User: What surface does this minibinder cover on its target, a NUDIX domain-containing protein from Hyphomicrobiales?

Target: MLLQRGMTFGVRIIALNAEGQVLLVRHGYTPGWHLPGGGVDYRETAEQAVRRELEEETGYRVAGGLTLRGLAYNTRQWKGDHVAVFHTAAVEKVRDVSPTFEIAEIGFFAPDALPEGTTKGTRARLTEWQTGQDVDPYWA

Starting binder: MTDKITIDLDELVELIRDDPDMEPLSPHIVFKPAPGAPGLRVDVRFASPEARAAFEAILRRHRQ

Advisor: It covers a largely hydrophobic strand surface, including target Phe9, Leu68, Leu71, Tyr73 and Phe86, plus neighboring loops and part of a helix. All structures and outcomes here are computed, so experiments might tell a different story.

User: What do the binder changes E23L and F31V do in the first round?

Advisor: Binder Glu23 touches target Met7, while Phe31 meets target Leu71 and His82. The prediction is about level, so the start remains the working design. Leu23 adds target Lys79 and Val31 loses His82, possibly offsetting effects.

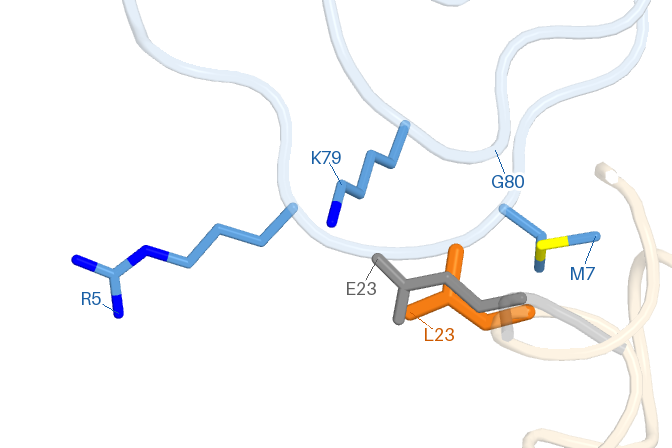
E23L near target Met7 and Lys79, with the old side chain gray, the new orange and target residues blue. In every panel, a dashed line is a polar contact in that particular model; the text follows the consensus of the predictions, so the two can differ.

User: And L40F?

Advisor: Leu40, on the binder's third strand, rests against target Glu47 and Phe86. The calculation favors the change, which joins the working design. Phe40 keeps those partners and adds target Leu66, Thr67 and Leu68, so the ring probably fills this patch better.

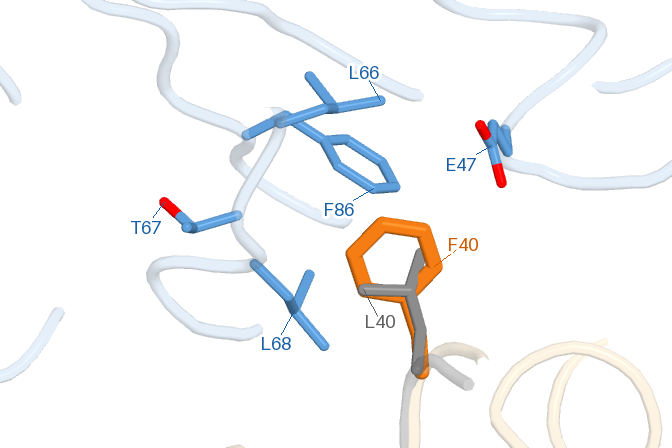
L40F beside target Glu47, Leu68 and Phe86.

User: What about E23Y with P33M?

Advisor: Glu23 now contacts target Met7 and Lys79, and Pro33, on the second strand, lies along target Leu68, Arg69 and Gly70. This is a far poorer predicted binder. Tyr23 retains only Lys79 and Met33 only Leu68, suggesting a looser fit at both sites.

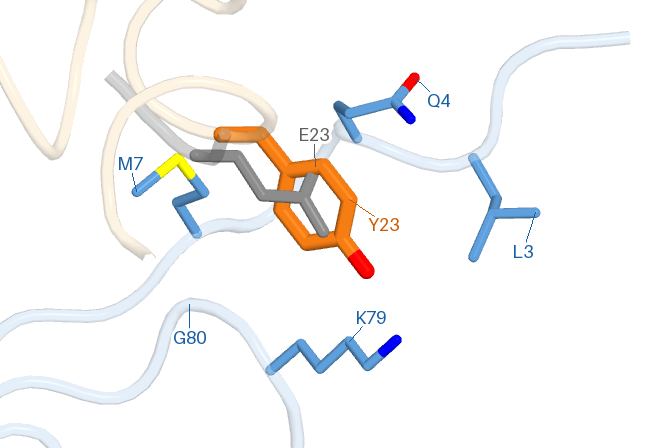
E23Y near target Met7 and Lys79.

User: V13F, P27R and P33F?

Advisor: Val13, in the first helix, touches target Phe9 and Val40, loop residue Pro27 meets target Tyr73, and Pro33 covers target Leu68 through Gly70. The combination is strongly disfavored. The binder cannot be placed reliably, so crowding by larger side chains is only a guess.

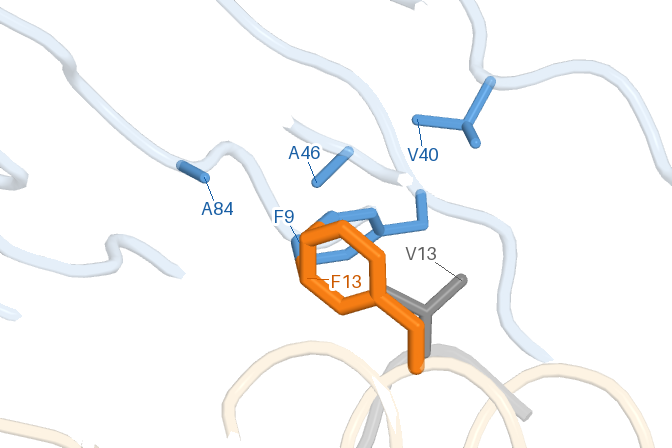
V13F beside target Phe9 and Val40.

User: How about I16N, E23I and F40Q?

Advisor: Ile16 sits against target Met7, Phe9 and His82, Glu23 against Met7 and Lys79, and Phe40 in its patch. The result is a poorer predicted binder. Asn16 hydrogen bonds to target Gly80's backbone and Ile23 reaches target Arg5, but both leave Met7, and Gln40 keeps only Phe86. Lost hydrophobic contact is a likely cause.

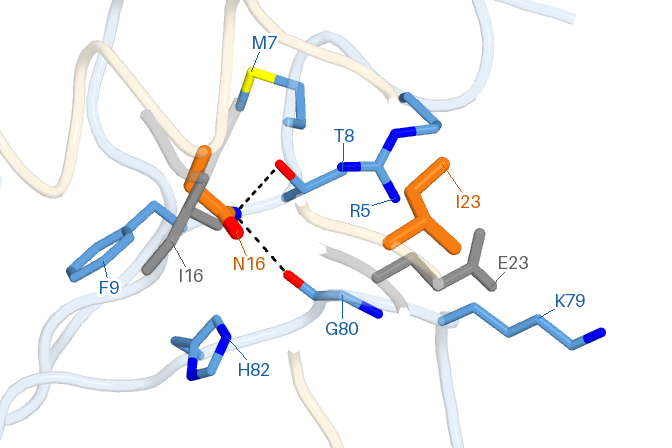
I16N and E23I among target Met7, Phe9, Lys79 and Gly80.

User: D18I alone?

Advisor: Asp18, in the first helix, only grazes target Tyr42. The calculation is essentially indifferent, and Asp18 stays. Ile18 finds no lasting partner, so its hydrophobic surface probably goes unused.

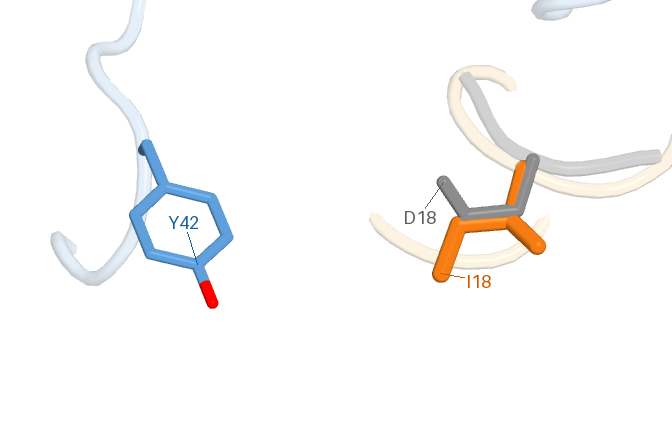
D18I near target Tyr42.

User: What does F40V do?

Advisor: Phe40 spans target Glu47, Phe86 and Leu66 through Leu68. Valine makes a far poorer predicted binder. It reaches only Leu68 and seems too short to replace the ring.

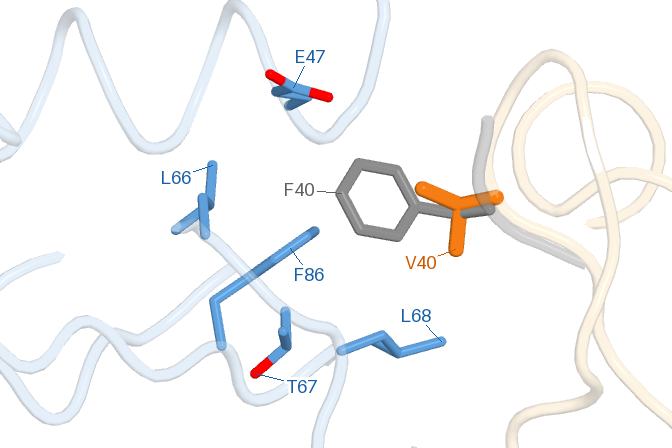
F40V beside target Leu66, Leu68 and Phe86.

User: V13T, R17M and F40L together?

Advisor: Val13 meets target Phe9 and Val40, Arg17 hydrogen bonds to Val40's backbone and touches target Tyr42, and Phe40 fills its patch. The calculation disfavors this set. Met17 lies against Phe9 and Val40, but Thr13 loses Val40 and Leu40 loses target Leu66 and Leu68. Undoing the earlier gain at position 40 probably contributes.

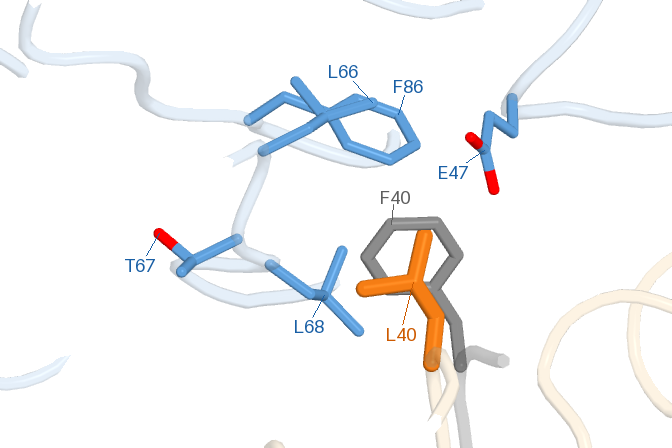
F40L beside target Glu47, Thr67 and Phe86.

User: And R17M with P35N?

Advisor: Arg17 has those same contacts, while loop residue Pro35 has no steady partner. This is a better predicted binder, and both changes enter the working design. Met17 trades the hydrogen bond for nonpolar contact with target Phe9 and Val40, and Asn35 stays unengaged. Methionine is the likelier contributor, though the round does not isolate it.

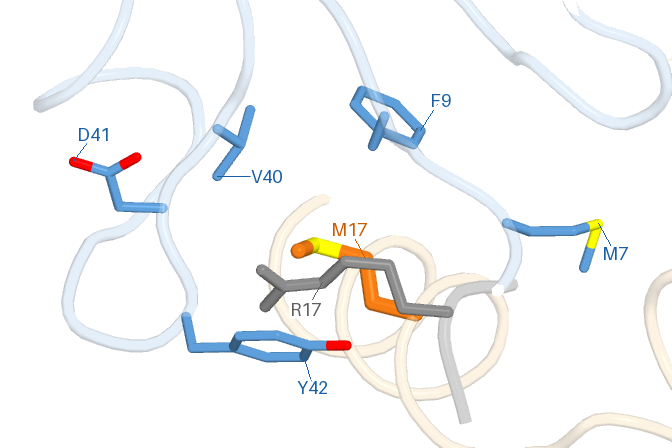
R17M among target Phe9, Val40 and Tyr42.

User: What of V13I, S26A and F31L?

Advisor: Val13 touches target Phe9, Ser26 in the second helix meets target Tyr73 and hydrogen bonds to His82, and Phe31 contacts target Leu71 and His82. Predicted binding hardly moves, so none is kept. The binder shifts, with Ile13 on Phe9, Ala26 on Tyr73 and target Thr75, and Leu31 on Tyr73. Gains and losses may cancel.

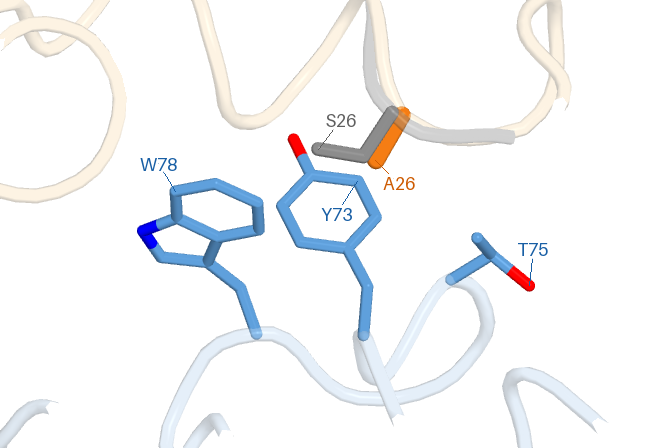
S26A near target Tyr73 and Thr75, with the old binder overlaid on the new pose.

User: E23F plus F40L?

Advisor: Glu23 leans on target Met7, and Phe40 on the patch around target Leu68. The pair is heavily disfavored by the calculation. Phe23 leaves Met7 and merely brushes target His82, while Leu40 again loses target Leu66 and Leu68. The losses plausibly add up.

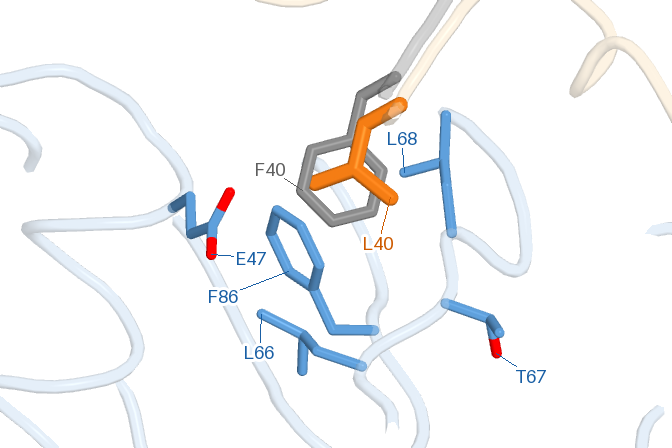
F40L beside target Leu66, Leu68 and Phe86.

User: M17I, V30Y and P33L?

Advisor: Met17 touches target Phe9 and Val40, Val30 meets target Pro137, and Pro33 follows target Leu68 through Gly70. A much poorer predicted binder results. No dependable arrangement emerges, so contacts cannot explain why.

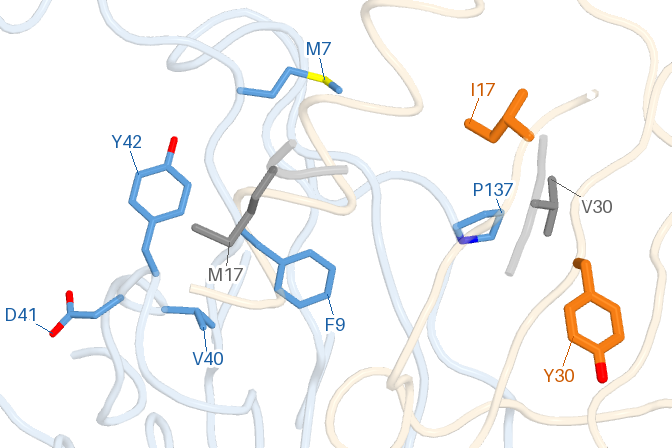
M17I and V30Y, overlaid on the earlier pose, near target Phe9, Val40 and Pro137.

User: How do S26A and V30L fare?

Advisor: Ser26 contacts target Tyr73 and His82, and Val30 target Pro137. The calculation disfavors them. Leu30 keeps Pro137, while Ala26 touches target Met7 and Tyr73 but lacks the hydroxyl that bonded to His82. That may matter, although S26A was tolerated alongside different changes.

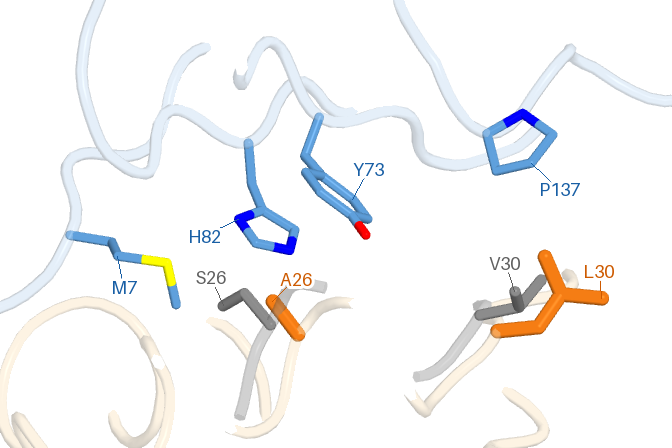
S26A and V30L near target Tyr73, His82 and Pro137.

User: V13F with M17Y?

Advisor: Both old residues touch target Phe9, and Met17 also reaches target Val40. Predicted binding is far poorer. Both rings keep Phe9, with Phe13 gaining Val40 and Tyr17 exchanging it for target Arg5. These contacts do not explain the drop, though the rings may be too bulky.

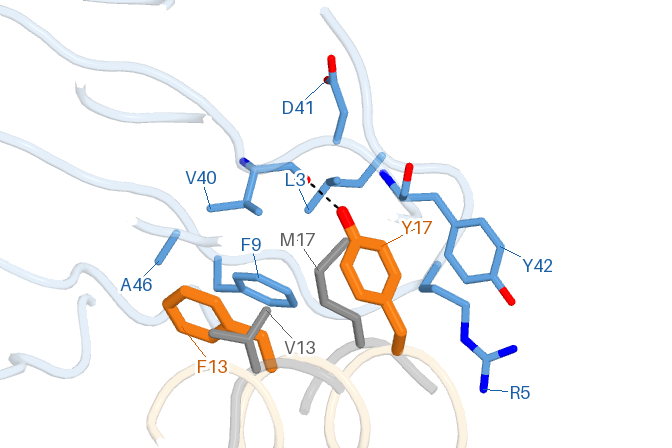
V13F and M17Y among target Arg5, Phe9 and Val40.

User: L12R, F31I and F40N?

Advisor: Leu12 skims target Leu71, Phe31 meets Leu71 and target His82, and Phe40 occupies its patch. The calculation strongly disfavors the variant and leaves its placement uncertain. Bringing charged and polar groups to a hydrophobic surface may be responsible.

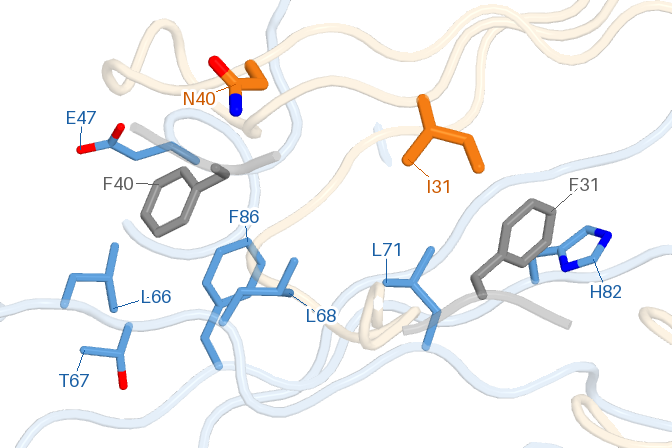
F40N and F31I, overlaid on the earlier pose, near target Leu68, Leu71 and Phe86.

User: What about D18G, F31L and R41K?

Advisor: Asp18 and Arg41 lightly brush target Tyr42 and Leu68, respectively, and Phe31 contacts target Leu71 and His82. This set is favored and becomes the working design. Leu31 keeps only Leu71, which binder Pro33 now also reaches, while Gly18 and Lys41 remain marginal. The fit around Leu71 may improve, but no single change can be credited.

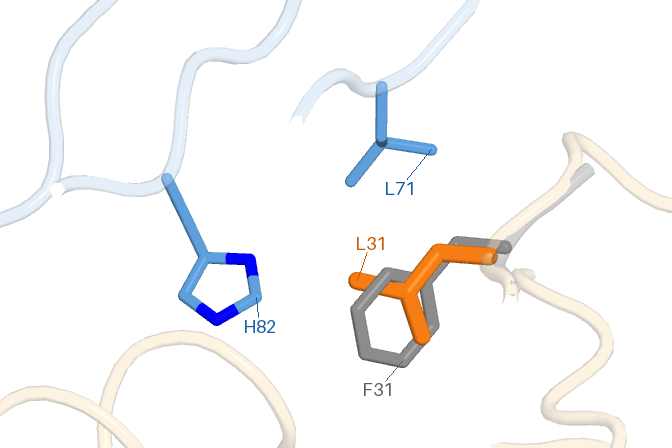
F31L beside target Leu71 and His82.

User: I16V, M17L and L31E?

Advisor: Ile16 touches target Met7, Phe9 and His82, with a backbone hydrogen bond to Met7. Met17 meets target Phe9 and Val40, and Leu31 target Leu71. This is a far poorer predicted binder. Val16 loses Met7, and Leu17 swaps Val40 for target Thr8. Glu31 hydrogen bonds to His82, but binder Ser26 loses its own bond there, and a charge against Leu71 is probably costly.

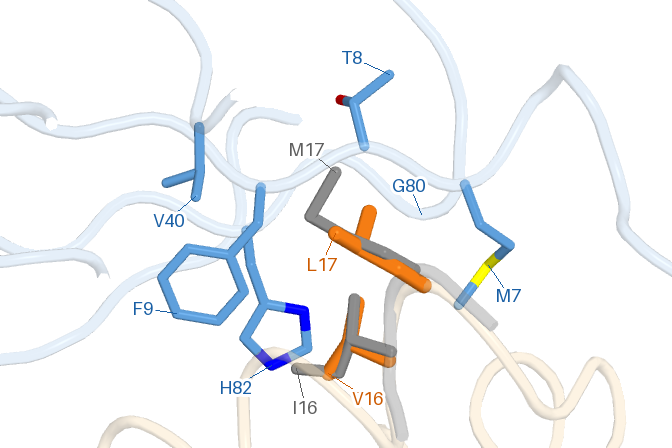
I16V and M17L among target Met7, Thr8, Phe9 and Val40.

User: F40Y and D43N?

Advisor: Phe40 covers its usual patch, and Asp43 has no stable target contact. The calculation shows no real preference, leaving the working design unchanged. Tyr40 keeps most of the packing and hydrogen bonds to target Leu66's backbone, while Asn43 stays uninvolved. Either ring seems to suit the site.

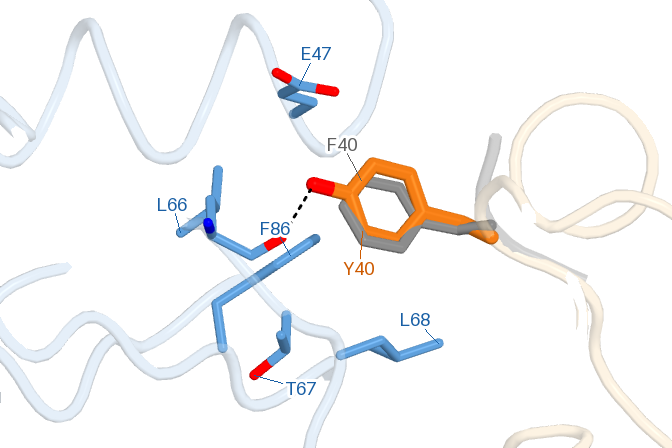
F40Y beside target Leu66, Leu68 and Phe86.

User: Which design comes out best overall?

Advisor: The one carrying R17M, D18G, F31L, P35N, L40F and R41K is a far better predicted binder than the start, with a confidently modelled interface.

Its sequence: MTDKITIDLDELVELIMGDPDMEPLSPHIVLKPANGAPGFKVDVRFASPEARAAFEAILRRHRQ

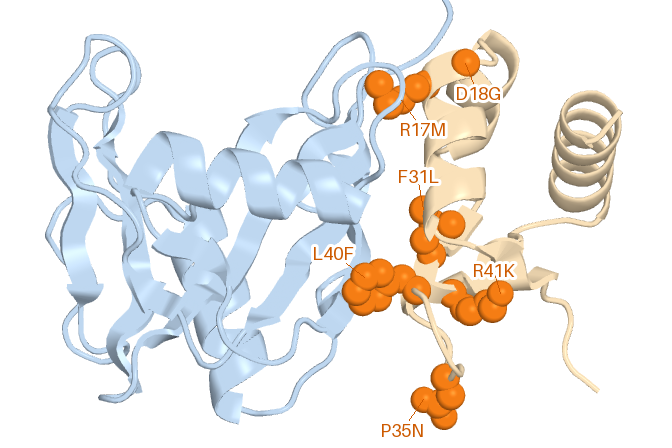
The final complex, with the target pale blue, the binder pale orange and side chains that differ from the start as orange spheres.

User: What does this target want from a binder?

Advisor: Most clearly, the predictions favor an aromatic ring at binder position 40, against target Glu47, Leu66 through Leu68, and Phe86. They also favor moderately sized nonpolar side chains: binder Val13, Ile16 and Met17 around target Phe9, and binder Leu31 and Pro33 around target Leu71. Binder Leu9 adds hydrophobic contact, though it is never varied.

The favored polar contacts pair binder Ser26 with target His82, Glu23 with target Lys79, and the untested Lys32 with target Asp134.

The predictions argue against shrinking position 40. With less certainty, since those changes come in groups, they also disfavor replacing Pro33, placing rings at positions 13, 17 or 23, and putting amides or charges at positions 16, 31 or 40.